Engineer: The target is a putative tRNA (adenine(37)-N6)-methyltransferase, possibly just one domain of it.

Target sequence: MDILMNTGNDSRATGRPARQKDSERTRTVTAVRYKPIGVIRSPFREPEGTPIQPAAARGIRGCVELNPAYVRGLKDLDGFSHVMLIYHCNQAGPASLRVKPFLDDEERGVFATRSPSRPNAIGVSVVRLLVISRHVLHVENVDIVDGTPLLDIKPYVPQFDAAEDVRIGWVQKNTGKIEHTRDDGRFRTRNRSEKSK

Starting minibinder: PMFMVKVPGKPEERMSLDQTLQALDEWMRELGKSEEEIADSVAHLREVILPNMDDDDMDIIQNVDGKGMRIVAAPN

In silico complex, binder last:
Amino acid sequence: MDILMNTGNDSRATGRPARQKDSERTRTVTAVRYKPIGVIRSPFREPEGTPIQPAAARGIRGCVELNPAYVRGLKDLDGFSHVMLIYHCNQAGPASLRVKPFLDDEERGVFATRSPSRPNAIGVSVVRLLVISRHVLHVENVDIVDGTPLLDIKPYVPQFDAAEDVRIGWVQKNTGKIEHTRDDGRFRTRNRSEKSK
Amino acid sequence: PMFMVKVPGKPEERMSLDQTLQALDEWMRELGKSEEEIADSVAHLREVILPNMDDDDMDIIQNVDGKGMRIVAAPN
Repeated sequence: MDILMNTGNDSRATGRPARQKDSERTRTVTAVRYKPIGVIRSPFREPEGTPIQPAAARGIRGCVELNPAYVRGLKDLDGFSHVMLIYHCNQAGPASLRVKPFLDDEERGVFATRSPSRPNAIGVSVVRLLVISRHVLHVENVDIVDGTPLLDIKPYVPQFDAAEDVRIGWVQKNTGKIEHTRDDGRFRTRNRSEKSK
Repeated sequence: PMFMVKVPGKPEERMSLDQTLQALDEWMRELGKSEEEIADSVAHLREVILPNMDDDDMDIIQNVDGKGMRIVAAPN
């Protein structure tokens, strides 16, 4: 059964239309495959309790353990204060095209969220680079579950995506909830203020 | 233990553990970091990074704001 064909709804079943043309269609990319380049280490063992916003991850330390075969690719990375980690949310639940984001009581289209329960469970996080020790990167502001497969590292250069007059949609009303409401621990494991207790 | 330490803008020097930690402290002060940030970084280097090095991790870059202080275990 060929399951590479996707549907347009939030069905997990795929592969409805049969391929029916000549061999040239077999050269069309129907799946993209990546090999992890490393693994992320953090104090968060499960998705429950991980930080849901960057502010909730402030000060939380972790590591990137890069496959040693890729260490030569770290050249010049120490010139950046921050890096972007691109990873596979391997503990994500079933994909859905509609989700209720954390700290929100409304259902949103998944692409208007950063929910990991999405068609391709790719995560992106900006972390502060503290130390490079051969194949291990020590980082701060980690909001990622321990053991998460790392797909890529990019330097964080805000000028690449600079924009003016930015609007953040529904997220705007939720940015203040963390500042005004204590996290009860069900959506994140730790933050700096809770570590001091 | 002894280290070869290269602070940006300064010559490479041979330093003890305590001298290495002090060099990080002083460098971060020159960069305008807060007392809390300095203490956290020095403690992290002393308590987490250096004790967990193995022989293969003899070359460290301590990164502060995209600038690297290099620390290499010195030959015996």

Analyst: All structures and changes in binding here are computed predictions for each variant, not measurements.

Engineer: The first mutant has Asp56Pro and Asp59Glu in the binder. What do those aspartates touch, and how does it fare?

Analyst: Asp56, in a loop, has no lasting contact with the target. Asp59, on a strand, grazes the target's Ile132, Ser133 and Arg134. The mutant is a better predicted binder and becomes the incumbent. Pro56 and Glu59 touch no more than their predecessors, but the binder's Met58 now packs against Arg134. Proline may stiffen the loop, though the two changes can't be separated.

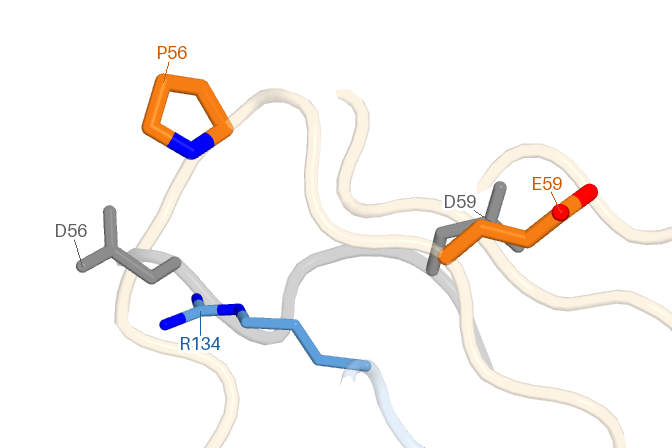
Asp56Pro and Asp59Glu near the target's Arg134, with old side chains gray, new ones orange and target residues blue. Each close-up shows one of several predicted models, with close polar atoms joined by dashes; a bond that most other predictions lack is treated as absent in the text.

Engineer: What about Ser41Thr with Ile61Gly?

Analyst: The binder's helical Ser41 brushes the target's Arg61. The binder's Ile61 rests against the target's Asp78 and forms a backbone-to-backbone hydrogen bond with Ile132. This mutant ranks far lower, with no reliable docked arrangement. Glycine removes the packing side chain and probably loosens the strand, but Thr41 may share the blame.

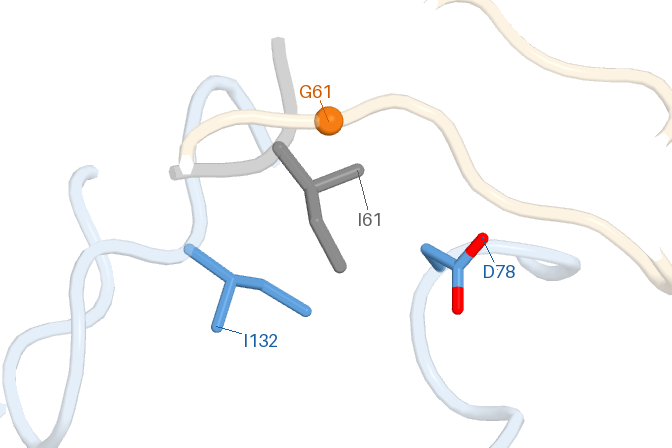
Ile61Gly laid onto the earlier pose, with the target's Asp78 and Ile132.

Engineer: And Asp40Tyr alone?

Analyst: Asp40, on the same helix as Ser41, only skims the target's Arg61. The result is a much poorer predicted binder, which cannot be placed with confidence. Losing a negative charge near arginine or adding a bulky ring might matter, but so faint a contact doesn't explain the drop.

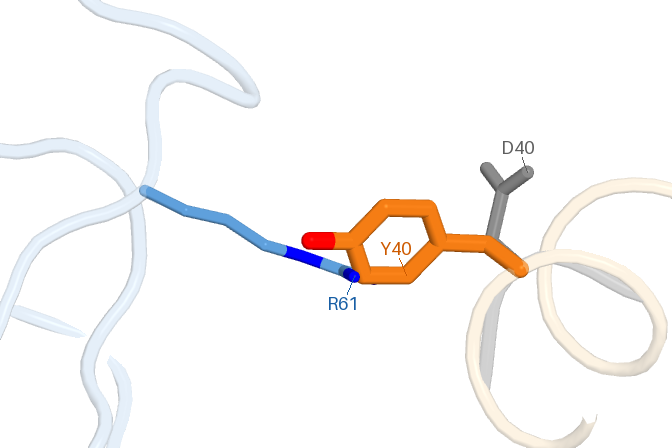
Asp40Tyr superimposed on the earlier pose, beside the target's Arg61.

Engineer: How does Glu59Gly with Lys67Ser do?

Analyst: Glu59 lightly touches the target's Ile132, Ser133 and Arg134, and Lys67 just reaches its Asp78. The pair ranks far below the incumbent, and the docking becomes uncertain. Glycine may destabilize the strand, or serine may forfeit a weak attraction between lysine and aspartate.

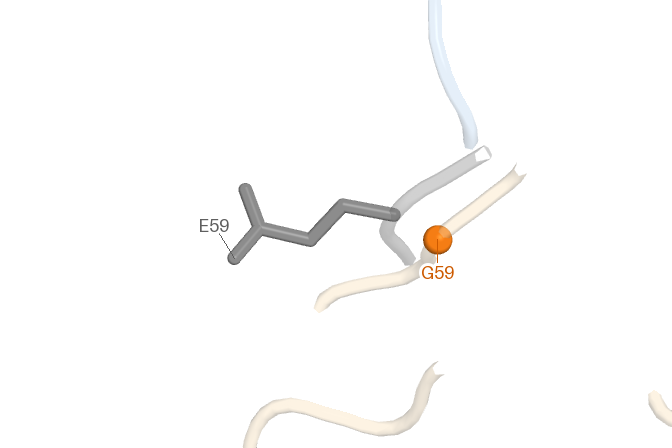
Glu59Gly, with no target residue near enough to be drawn.

Engineer: What happens with Asn63Arg?

Analyst: In the incumbent, Asn63 sits on the same strand as Ile61 and lies against the target's Asp78 and Leu129. It hydrogen-bonds to the backbone of Phe80 and Leu129, and its own backbone pairs with Leu130. Arginine makes a far poorer predicted binder, with no dependable pose. A short amide can both donate and accept hydrogen bonds in a tight spot, and the long, charged arginine probably cannot fit that role.

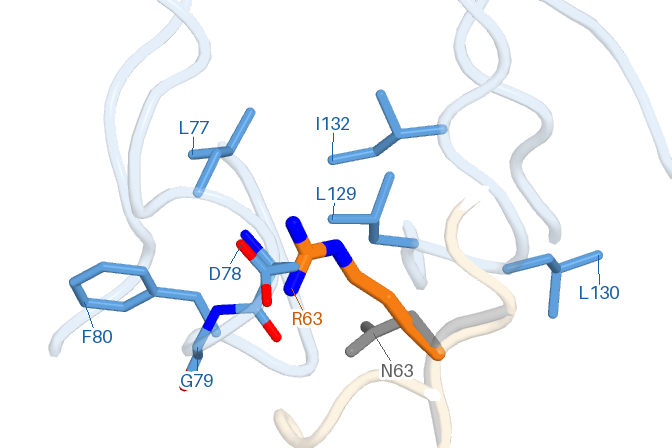
Asn63Arg laid onto the earlier pose, among the target's Leu77, Asp78, Gly79, Phe80, Leu129, Leu130 and Ile132.

Engineer: Suppose the changes are Ile61Leu and Gly66Thr.

Analyst: Ile61 has its packing on the target's Asp78 and its backbone bond to Ile132. Gly66, in a loop, skirts the target's Asp78, Gly79, Phe80 and Ser81. The mutant ranks much lower and finds no convincing placement. Leucine favors strands less than isoleucine does, and threonine adds bulk close to the target, so either could be responsible.

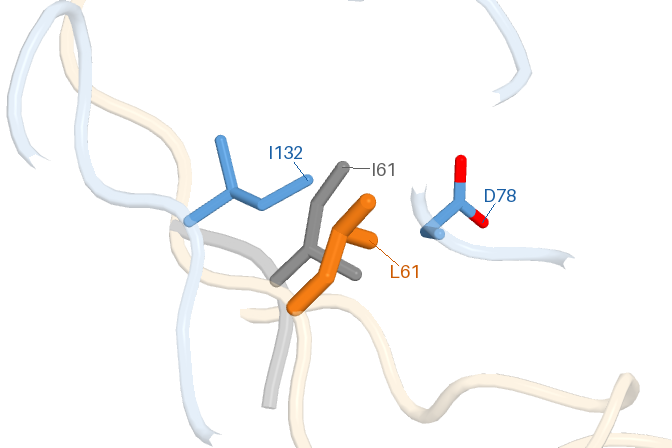
Ile61Leu overlaid on the earlier pose, with the target's Asp78 and Ile132.

Engineer: And Gly66Arg together with Gly68Ile?

Analyst: Gly66 borders that same stretch, while Gly68, on the following strand, is in faint contact with the target's Asp78. This is a far poorer predicted binder, again without a trustworthy pose. Two large side chains where there were none may crowd the target or distort the binder's turn.

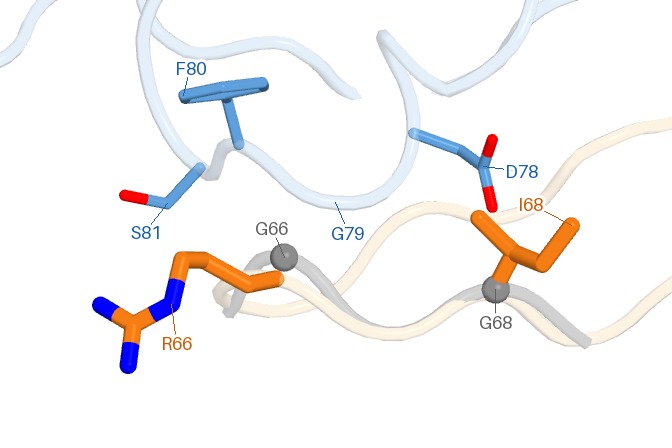
Gly66Arg and Gly68Ile laid onto the earlier pose, beside the target's Asp78, Gly79, Phe80 and Ser81.

Engineer: What does Gly66Ala do by itself?

Analyst: It adds one methyl group where glycine grazes the target from Asp78 to Ser81. The mutant ranks far lower, and no clear docking emerges. That isolates position 66: I infer that there is very little room, or that the turn needs backbone angles that favor glycine.

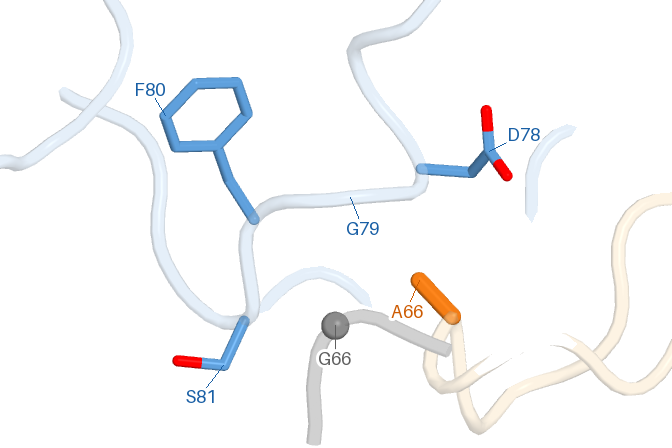
Gly66Ala superimposed on the earlier pose, next to the target's Asp78, Gly79, Phe80 and Ser81.

Engineer: How about Asn52Tyr?

Analyst: Asn52 is a loop residue with no consistent target contact. The mutant is a much better predicted binder and takes over as incumbent. Tyr52 only brushes the target's Ser133 and Arg134, but other contacts shift. The binder's Glu37 gains a salt bridge to Arg128, His44 packs against Leu130, and Val48 against His138. Meanwhile its Ile49 leaves Val131 and His138, and its Met58 leaves Arg134. The benefit seems to come from reseating the helix more than from the ring's own contacts.

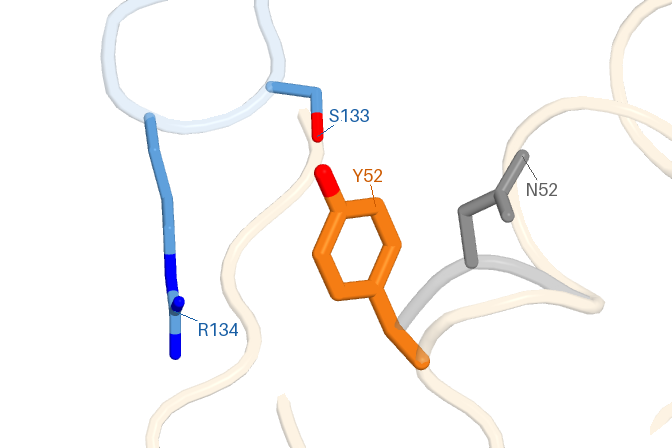
Asn52Tyr with the target's Ser133 and Arg134.

Engineer: What does Gly66Ala do in this new incumbent?

Analyst: The glycine still lies lightly along the target's Asp78 to Ser81. The alanine version ranks far lower here too. This time there is a pose to read: Ala66 presses on the target's Phe80, and the binder's Asn63 loses its packing with Leu129. The methyl may nudge the neighboring strand out of place.

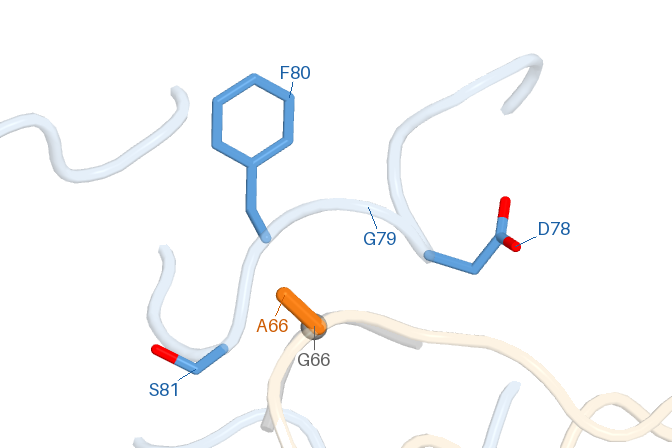
Gly66Ala beside the target's Asp78, Gly79, Phe80 and Ser81.

Engineer: And Gly68Arg?

Analyst: Gly68 makes only glancing contact with the target's Asp78. Arginine gives a much poorer predicted binder. Yet Arg68 packs against Asp78 and forms a salt bridge with it, and the binder's Asp65 picks up one with Arg128. These contacts don't explain the loss. Perhaps this end of the turn also needs glycine's flexibility.

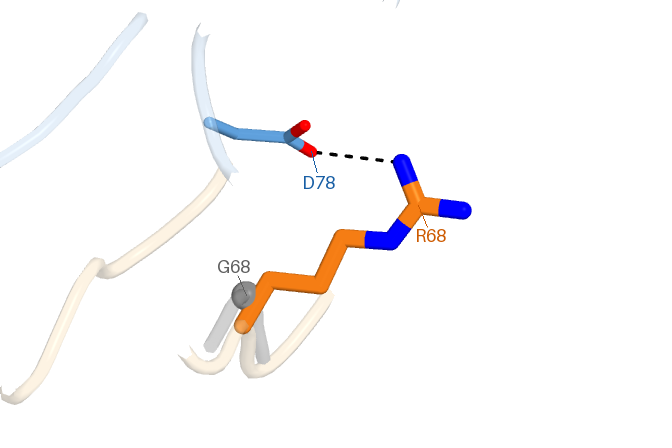
Gly68Arg with the target's Asp78.

Engineer: Where does His44Phe land?

Analyst: His44, on the helix, nestles against the target's Arg61, Leu130 and His138. The mutant ranks about level with the incumbent, which stays. Phe44 keeps Arg61 and His138 but trades Leu130 for Val131, and the binder's Asp40 forms a salt bridge with Arg61. One ring apparently substitutes for another, suggesting that histidine's polar atoms are dispensable.

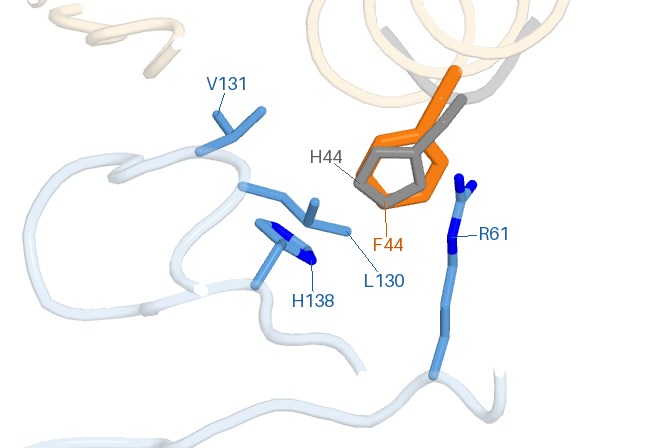
His44Phe among the target's Arg61, Leu130, Val131 and His138.

Engineer: What if Asp40Trp is combined with His44Asn?

Analyst: Asp40 just reaches the target's Arg61, and His44 covers Arg61, Leu130 and His138. Together the changes make a poorer predicted binder. Trp40 takes over the packing on Arg61 and Leu130, Asn44 merely grazes Val131 and His138, and the binder's Tyr52 settles against Arg134. A small polar residue at 44 probably covers this partly hydrophobic patch badly, though tryptophan could also contribute.

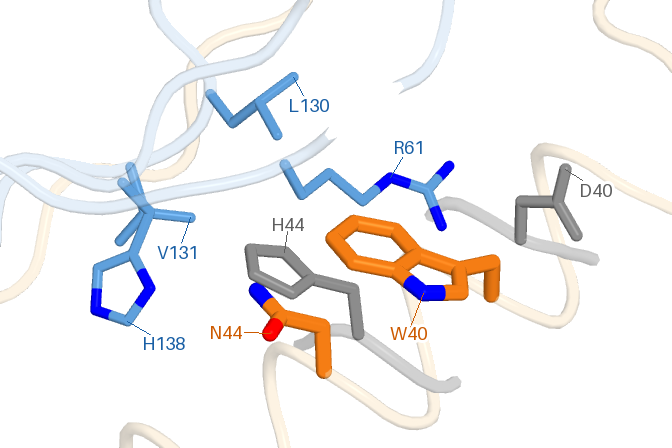
Asp40Trp and His44Asn with the target's Arg61, Leu130, Val131 and His138.

Engineer: How does Gln62Leu fare?

Analyst: Gln62, between Ile61 and Asn63 on the binder's strand, hydrogen-bonds to the backbone of the target's Leu130. This mutant falls far down the ranking. Leu62 packs against Val131 but cannot make that bond. The binder also loses the Glu37 salt bridge to Arg128 and Asn63's packing on Leu129, and relief of the like-charge contact between its Lys33 and Arg128 doesn't compensate. The glutamine likely helps hold the interface in register.

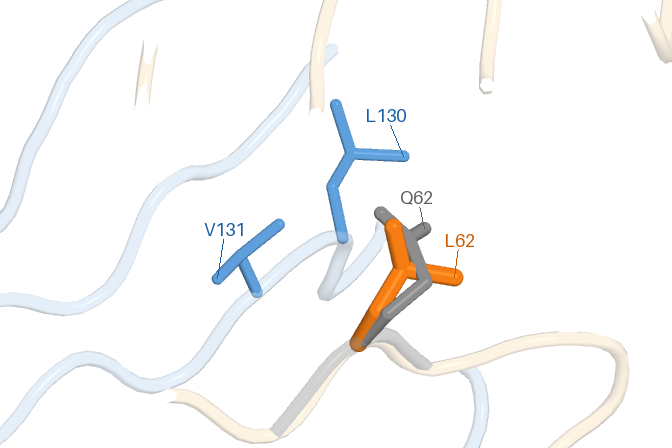
Gln62Leu beside the target's Leu130 and Val131.

Engineer: And Glu37Phe with Asp40Ser?

Analyst: On the binder's helix, Glu37 has the salt bridge to the target's Arg128, and Asp40 skims Arg61. The mutant is about as good a predicted binder as the incumbent, and isn't kept. Phe37 only brushes Arg128 and Glu140, while Ser40 hydrogen-bonds to Arg61 through both side chain and backbone. The new bonds may offset the lost bridge, or the bridge may matter little.

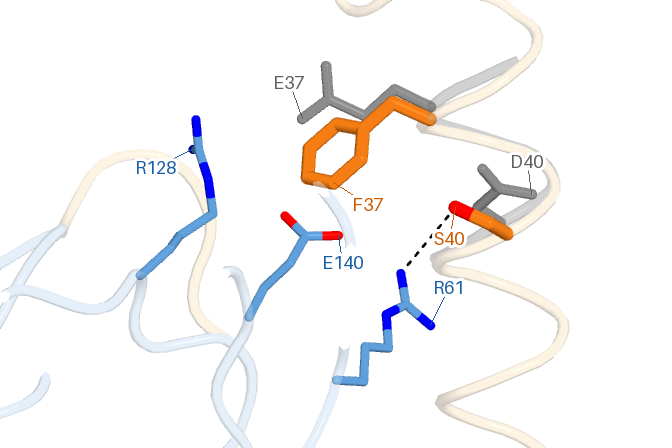
Glu37Phe and Asp40Ser with the target's Arg61, Arg128 and Glu140.

Engineer: What comes of His44Leu with Tyr52His?

Analyst: His44 lies on the target's Arg61, Leu130 and His138, and Tyr52 lightly touches Ser133 and Arg134. The mutant ranks higher and is the new incumbent. Leu44 packs against Arg61, Leu130 and Val131, the binder's Val48 also gains Val131, and His52 just grazes Ser133. Leucine plausibly suits these aliphatic neighbors, but neither change appears alone, so neither can claim the credit.

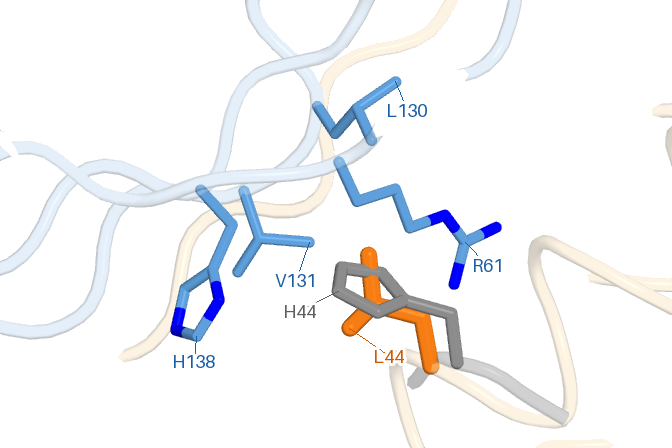
His44Leu among the target's Arg61, Leu130, Val131 and His138.

Engineer: And Thr20Ser with Ile60Val?

Analyst: Thr20, on the binder's first helix, makes no stable target contact, while Ile60, on the strand, leans on the target's Ser133. The ranking is essentially unchanged, so the incumbent stays. Ser20 remains out of contact, Val60 only skims Val131, Ile132 and Ser133, and the binder's Asp40 loses a backbone hydrogen bond to Arg61. Valine probably preserves the strand's shape, and the lost contacts seem minor.

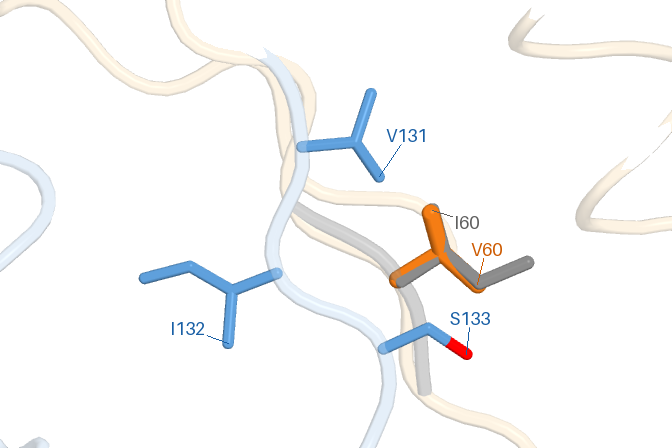
Ile60Val beside the target's Val131, Ile132 and Ser133.

Engineer: Which design is best overall?

Analyst: The one carrying His44Leu, Asn52His (by way of tyrosine), Asp56Pro and Asp59Glu. It is a far better predicted binder than the start, with a confidently modelled interface.

Final sequence: PMFMVKVPGKPEERMSLDQTLQALDEWMRELGKSEEEIADSVALLREVILPHMDDPDMEIIQNVDGKGMRIVAAPN

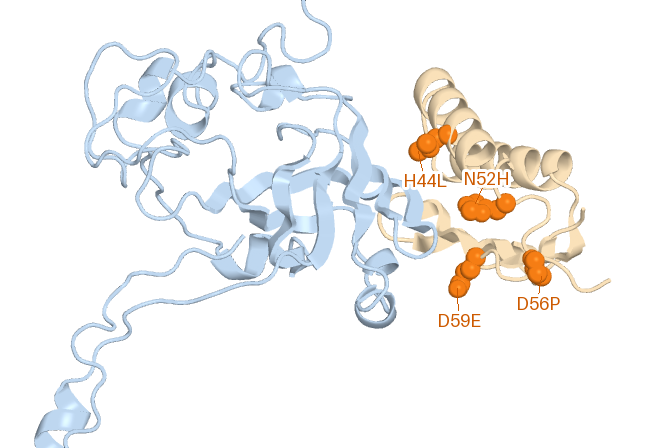
The whole final complex, with the target pale blue, the binder pale orange and side chains that differ from the start as orange spheres.

Engineer: So what does this target want from a binder?

Analyst: The predictions favor a strand paired with the backbone of the target's Leu130 and Ile132. On the binder, that means Ile61 against Asp78, with amide side chains at Gln62 and Asn63 to reach the target's backbone, at Leu130 for the first and around Asp78 and Phe80 for the second. Isoleucine or valine appears to serve at 60. The turn that follows favors glycine at 66 and 68.

On the binder's helix, they favor nonpolar packing from Leu44 and Val48 across the target's Arg61, Leu130, Val131 and His138, with a ring also tolerated at 44. The binder's Glu37 and Asp65 complement Arg128, although Glu37 can be replaced alongside Ser40. Tyrosine or histidine at 52 accompanies the best designs despite little direct contact.

The predictions argue against even a methyl at 66, arginine at 63 or 68, leucine at 62 and tyrosine at 40. Tryptophan at 40, asparagine at 44, leucine at 61 and glycine at 59 or 61 are suspect too, though each appears only with another change. An added salt bridge or hydrophobic contact seems a poor trade if it disturbs the strand or its turn.